Researcher: The target is a UPF0033 domain-containing protein from Alphaproteobacteria.

Target sequence: MTDAANVLDLEGLKCPLPVLRTRKALGRIAPGGRLVVRCTDPMSVIDIPHLCQETGDTLEGREEAGGVLVFTIRRQG

Starting minibinder sequence: SNERVVAQALAFPESERDRLLLIRTVKSMIRHNKRVARNLRKAGETRKAQMVENNVRLLQMMLAALEAQ

In silico complex, binder last:
Amino acid sequence: MTDAANVLDLEGLKCPLPVLRTRKALGRIAPGGRLVVRCTDPMSVIDIPHLCQETGDTLEGREEAGGVLVFTIRRQG
Amino acid sequence: SNERVVAQALAFPESERDRLLLIRTVKSMIRHNKRVARNLRKAGETRKAQMVENNVRLLQMMLAALEAQ
Repeated sequence: MTDAANVLDLEGLKCPLPVLRTRKALGRIAPGGRLVVRCTDPMSVIDIPHLCQETGDTLEGREEAGGVLVFTIRRQG
Repeated sequence: SNERVVAQALAFPESERDRLLLIRTVKSMIRHNKRVARNLRKAGETRKAQMVENNVRLLQMMLAALEAQ
């Protein structure tokens, strides 16, 4: 069963670990599924969108709350 | 430390396929971050450019370690 939303908590991890973890997690999500990535590394504002371009997945949103960056990524099919 | 981050990345792959995928990812990050740093320097954002360049060096260390496995 494919989850419609999966949460990956990467708070405290620094470049390049958030990207590496996100890419691996995306490979486990069926097309149409979503990955929600929580991170605190400011490099993520550069690296996560670039990753999405490389994988062909859609960055549906970026939000920040209390120093935590939250990216929502839709897995493409 | 840089050594700890590299060690965590080296422990991350669970298979040869994972390792090759991560190598491709790190290579792409290096290329992109070099472009970002260049553009930041052109815009006069030297501190931000230096931060990005420092991360490129870390990524290059990681790439070398991944390729050596």

Modeller: All structures and outcomes here are computed predictions, untested by experiment.

Researcher: What happens with Ser28 to Lys, in the binder's second helix?

Modeller: Ser28 hydrogen-bonds to the target's His50 and Glu54 and rests against the latter. The mutation is predicted to be neutral, so the starting design remains the reference, the best so far. Lysine forms a salt bridge with Glu54 but gives up His50, and these changes may cancel.

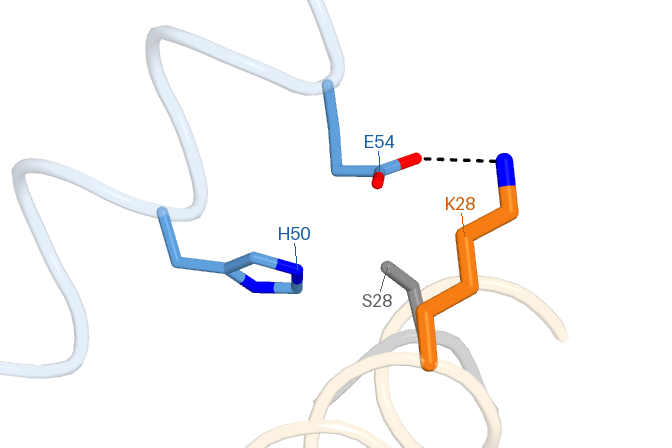
Ser28 to Lys, with the old side chain in gray, the new one in orange, and target residues His50 and Glu54 in blue. Here and below, any dashes link polar atoms that lie close in one sampled model; the description keeps to bonds found in a majority of the models.

Researcher: And Ser28 to Gln, replacing the same partner of His50 and Glu54?

Modeller: This candidate comes out level with the reference and is not kept. Glutamine lies against the target's Glu54 and hydrogen-bonds to it, which perhaps makes up for losing His50.

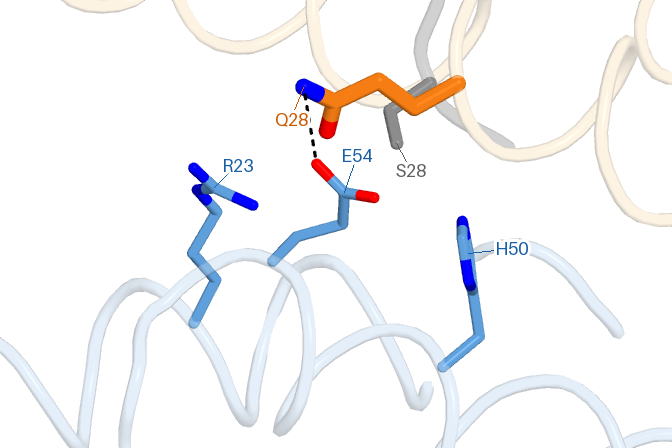
Ser28 to Gln, with target residues Arg23, His50 and Glu54.

Researcher: What about Ala9 to Val, in the first helix?

Modeller: Ala9 only grazes the target's Leu17 and Leu20. The mutation is predicted to be beneficial, and this candidate becomes the reference. Valine settles against the target's Pro16 and Leu17, probably covering nonpolar surface that alanine's methyl group leaves open.

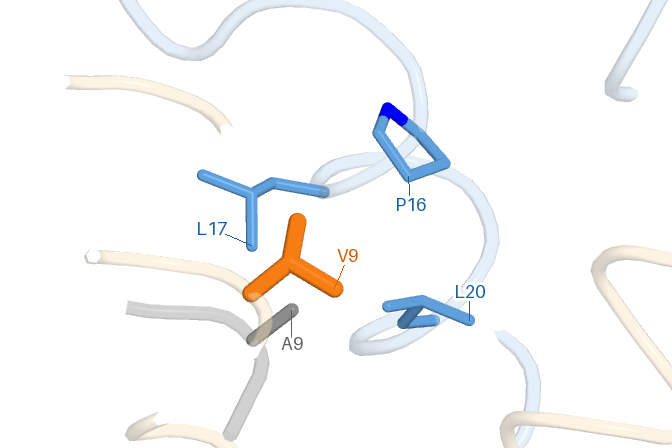
Ala9 to Val, beside the target's Pro16, Leu17 and Leu20.

Researcher: How does Asp18 to Tyr fare, in the second helix?

Modeller: Asp18 makes a salt bridge with the target's Lys24. With tyrosine the modelled interaction gets weaker. The ring leans on Lys24, but that contact apparently cannot replace the attraction between opposite charges.

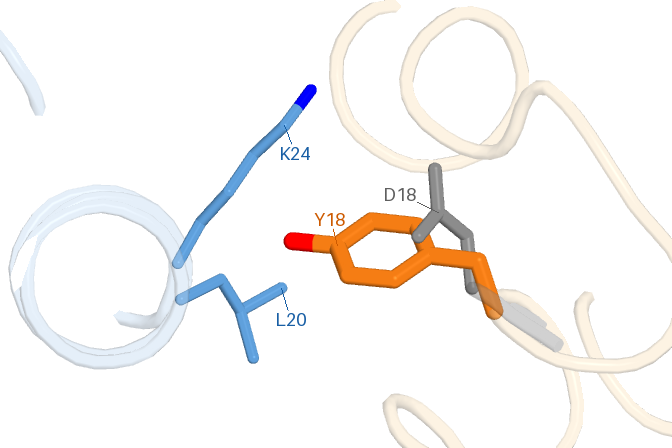
Asp18 to Tyr, with target residues Leu20 and Lys24.

Researcher: In the third helix, what does Asn55 to Trp do?

Modeller: Asn55 sits against the target's Cys15 and Met43. The candidate comes out far behind in the prediction. Tryptophan keeps only Met43, and its large ring system is probably too bulky for this spot.

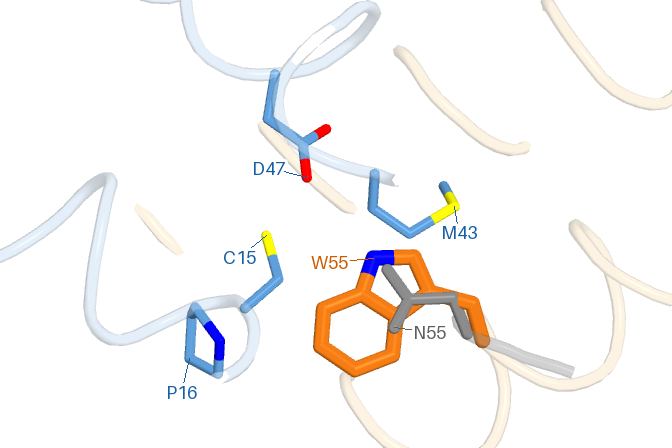
Asn55 to Trp, among the target's Cys15, Pro16, Met43 and Asp47.

Researcher: And Met29 to Val, midway along the second helix?

Modeller: Met29 reaches the target's Pro16, Val19 and Asp47. Valine is predicted to be deleterious. Only the Val19 contact survives, suggesting that a long, flexible side chain is needed to span this part of the target.

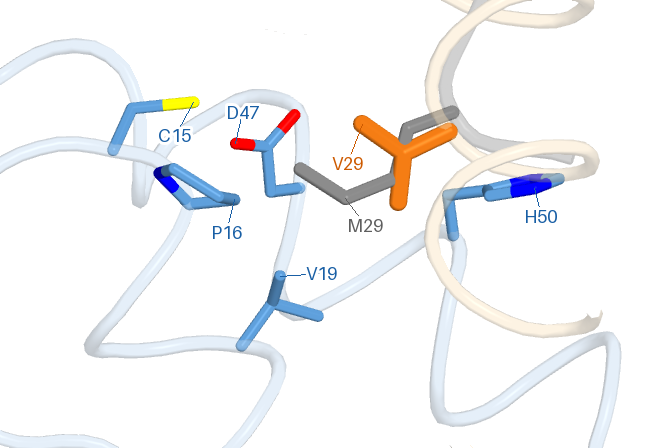
Met29 to Val, with target residues Cys15, Pro16, Val19, Asp47 and His50.

Researcher: Further along that helix, what about Val36 to Phe?

Modeller: Val36 rests on the target's Ile46. The candidate is inferior by the score. Phenylalanine touches the same residue, so the contacts do not explain the drop; the extra bulk finds no new partner.

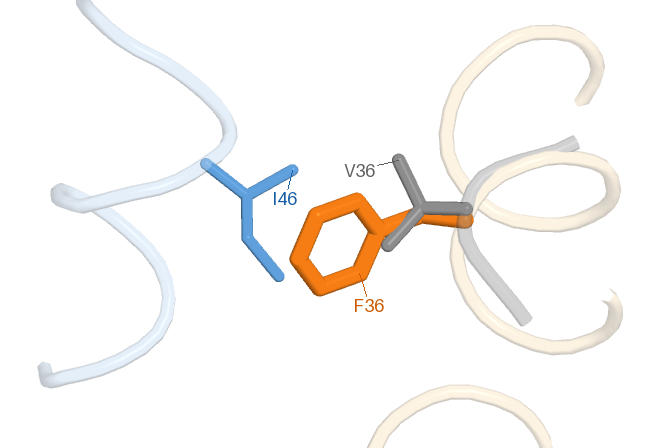
Val36 to Phe, beside the target's Ile46.

Researcher: What does Asp18 to Glu do, where the aspartate pairs with the target's Lys24?

Modeller: The modelled interaction gets stronger, and Glu18 joins Val9 in the reference. The salt bridge remains, and the binder's Arg24 no longer sits near the like-charged Arg23 of the target. Glutamate's extra reach may allow a more comfortable pairing, and reduced repulsion could also contribute.

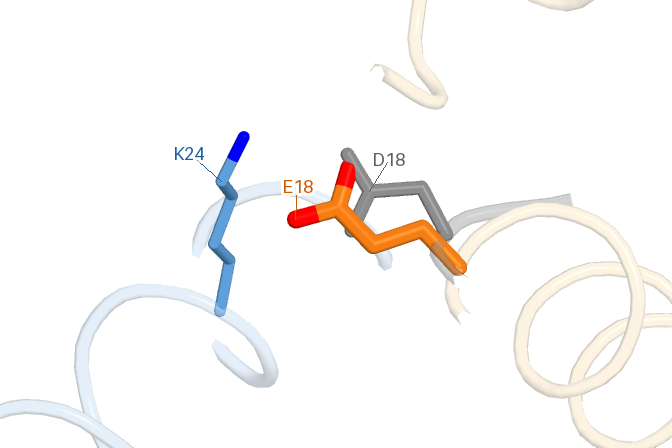
Asp18 to Glu, with the target's Lys24.

Researcher: And Glu14 to Met, in the loop between the first two helices?

Modeller: Glu14 also forms a salt bridge with the target's Lys24. This mutation is predicted to be strongly deleterious. Methionine finds no lasting contact, and the binder's Phe12 loses touch with the target's Arg21. The charge pair probably helps anchor the loop and the neighbouring helix end.

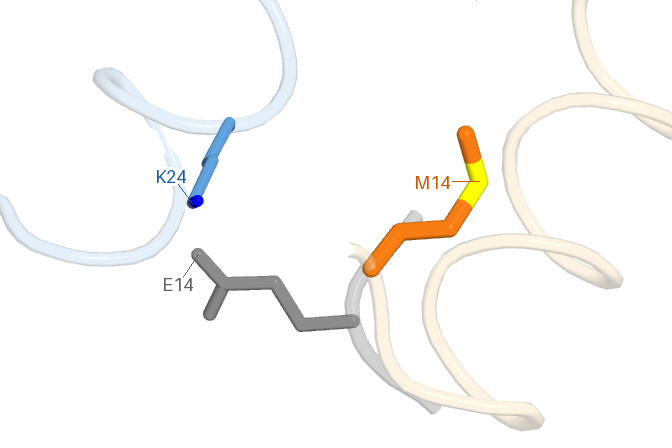
Glu14 to Met, with the target's Lys24.

Researcher: How about Ser28 to His?

Modeller: In this reference, serine still hydrogen-bonds to the target's His50 and Glu54. Histidine comes out behind in the prediction. It touches and hydrogen-bonds to Glu54 alone, and the binder's Thr25 comes away from the target's Leu20. Lysine and glutamine drop His50 without penalty, so the likelier cause is a rigid ring disturbing nearby packing.

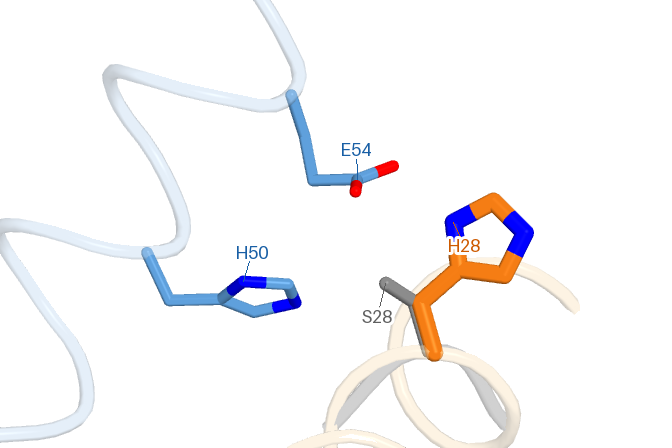
Ser28 to His, beside the target's His50 and Glu54.

Researcher: What happens with Val9 to Ile?

Modeller: Here Val9 contacts the target's Pro16, Leu17 and Leu20. Isoleucine is inferior by the score. Although larger, it retains only Pro16 and Leu17, which suggests that shape matters here as well as hydrophobicity.

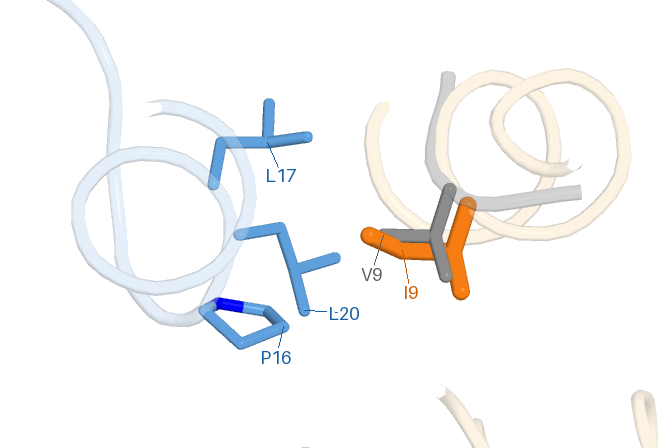
Val9 to Ile, with target residues Pro16, Leu17 and Leu20.

Researcher: And Leu22 to Ala, in the second helix?

Modeller: Leu22 lies against the target's Leu20. The candidate comes out ahead in the prediction, so Ala22 is carried forward with Val9 and Glu18. Alanine hardly reaches Leu20, but the binder's Thr25 regains a hydrogen bond to the target's Arg23, and the binder's Val26 now meets the target's Pro16. Trimming the side chain may let the helix seat better.

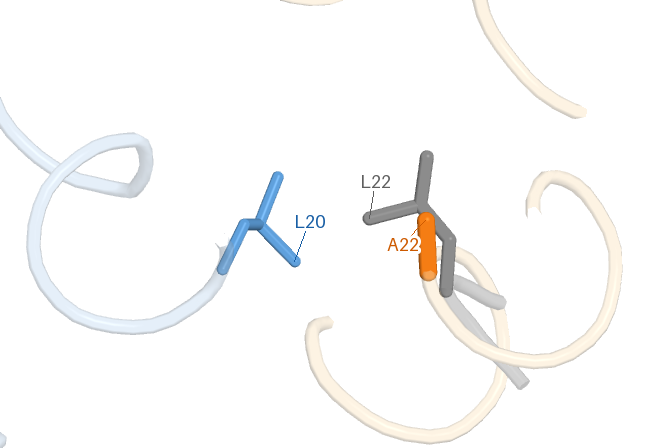
Leu22 to Ala, beside the target's Leu20.

Researcher: What about Asn55 to Ser, where asparagine touches the target's Cys15 and Met43?

Modeller: The modelled interaction is essentially unchanged, and the reference keeps Asn55. Serine contacts only Met43, as tryptophan does. That points to bulk, more than the loss of Cys15, as tryptophan's problem.

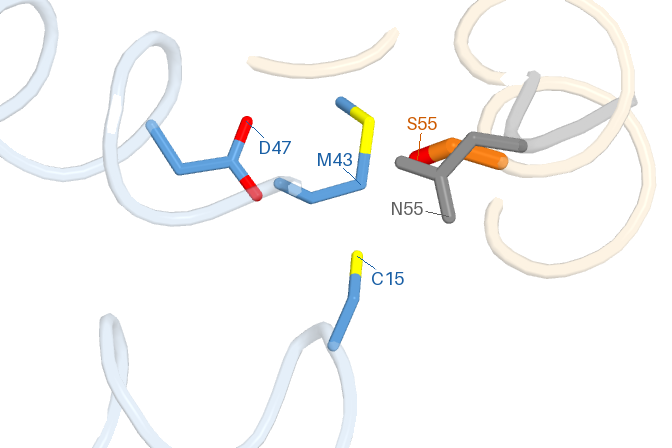
Asn55 to Ser, with target residues Cys15, Met43 and Asp47.

Researcher: How does Val9 to Lys fare?

Modeller: Val9 now rests on the target's Pro16 and Leu17. With lysine the modelled interaction gets much weaker. The binder shifts, and Lys9 merely brushes the target's Arg21. The binder's Thr25 gains packing against the target's Arg23, but binder residues Val5 and Gln8 lose the target's Lys14 and Leu17, respectively. A long, charged side chain seems to dislodge the first helix from its nonpolar patch.

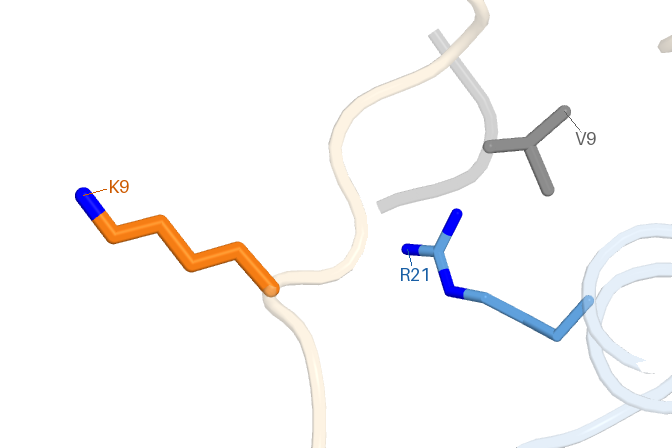
Val9 to Lys, with the old binder overlaid on the new pose and the target's Arg21 shown.

Researcher: Next door in the first helix, what does Gln8 to Val do?

Modeller: Gln8 lies along the target's Leu17. The candidate is far inferior by the score. Valine still touches Leu17, while the binder's Val5 loses the target's Lys14. The contacts hardly explain so large a drop, though a short, branched side chain might alter how the helix sits.

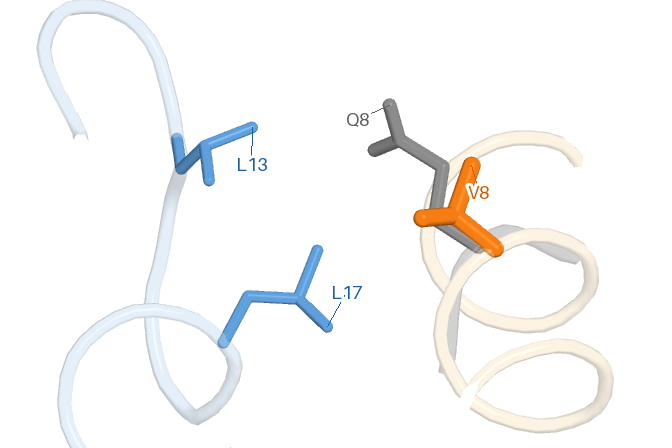
Gln8 to Val, beside the target's Leu13 and Leu17.

Researcher: And Gln8 to Glu, at that same Leu17 contact?

Modeller: That is predicted to be neutral, and Gln8 stays. Glutamate also rests on the target's Leu17. It has nearly glutamine's shape, so length appears to count for more than charge here.

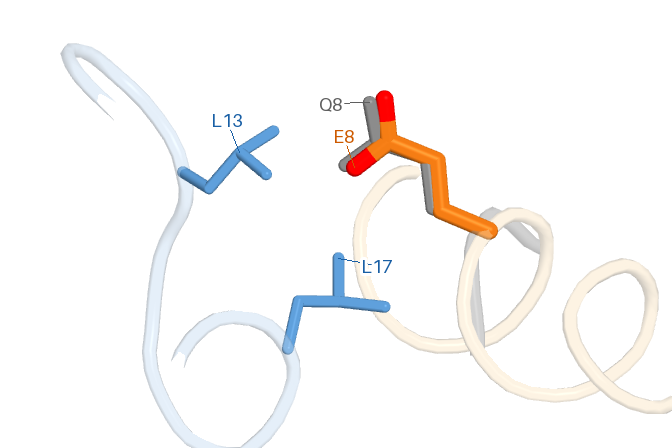
Gln8 to Glu, with target residues Leu13 and Leu17.

Researcher: What happens with Ala22 to Lys?

Modeller: Ala22 makes only glancing contact with the target's Leu20. Lysine is predicted to be highly deleterious. The binder cannot be placed reliably, so there are no new contacts to interpret. Plausibly, a long, charged side chain fits poorly so near a leucine.

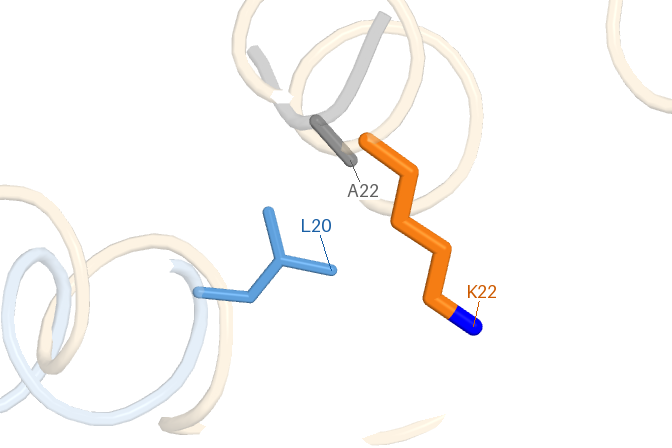
Ala22 to Lys, with the variant overlaid on the earlier design's pose beside the target's Leu20.

Researcher: What about Val9 to Glu, facing the target's Pro16 and Leu17?

Modeller: It falls far behind in the prediction. Glutamate forms a salt bridge with the target's Arg21, and the binder moves. Its Thr25, Val26 and Asn55 gain contacts with the target's Arg23, Leu20 and Asp47, respectively, while the binder's Val5, Gln8 and Phe12 lose theirs with the target's Lys14, Leu17 and Arg21. The gains apparently cannot repay the disrupted packing of the first helix.

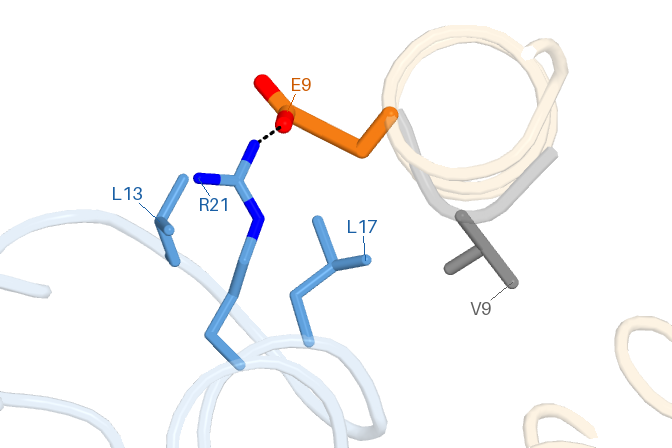
Val9 to Glu, with the old binder overlaid on the new pose and the target's Leu13, Leu17 and Arg21 shown.

Researcher: And Val9 to Trp, at the same Pro16 and Leu17 patch?

Modeller: The modelled interaction gets far weaker. Tryptophan holds the target's Leu17 but not Pro16, and the binder's Val5 parts from the target's Lys14. The ring is probably too large to let the helix lie close.

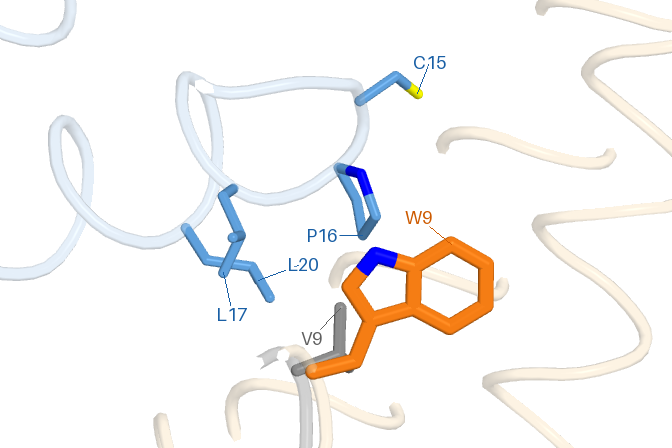
Val9 to Trp, among the target's Cys15, Pro16, Leu17 and Leu20.

Researcher: Which candidate is best overall?

Modeller: The one combining Ala9 to Val, Asp18 to Glu and Leu22 to Ala. It is far superior to the start by the score, and its interface is predicted with confidence.

Final sequence: SNERVVAQVLAFPESERERLLAIRTVKSMIRHNKRVARNLRKAGETRKAQMVENNVRLLQMMLAALEAQ

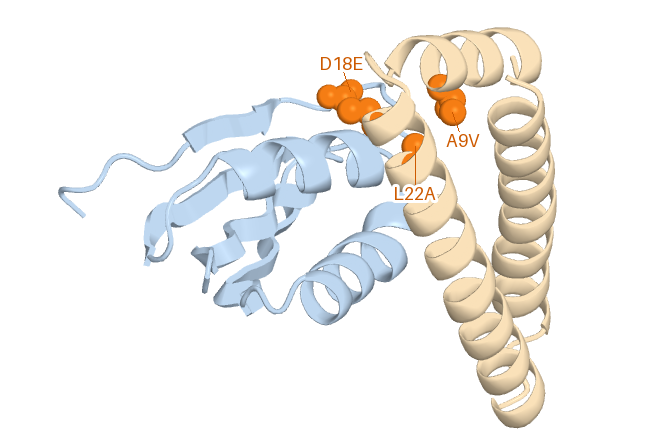
The whole final complex, with the target in pale blue, the binder in pale orange and the side chains that differ from the start as orange spheres.

Researcher: So what does this target want from a binder?

Modeller: The predictions favor closely fitted nonpolar side chains over the target's Pro16, Leu17, Val19 and Leu20. On the binder, that means valine at position 9, a small alanine at 22 and a long methionine at 29, with glutamine or glutamate at 8. The binder's Phe12, Val26, Leu59 and Met62 also cover this patch, though no mutation tests them.

Beside the target's Lys24, they favor acidic residues at binder positions 14 and 18, with glutamate ahead of aspartate at 18. Binder position 28, facing the target's Glu54, accepts serine, lysine or glutamine; 55 accepts asparagine or serine; and 36 prefers valine to phenylalanine.

They disfavor charge or extra bulk at 9, lysine at 22, valine at 8 or 29, rings at 28, 36 or 55, and giving up either salt bridge to Lys24.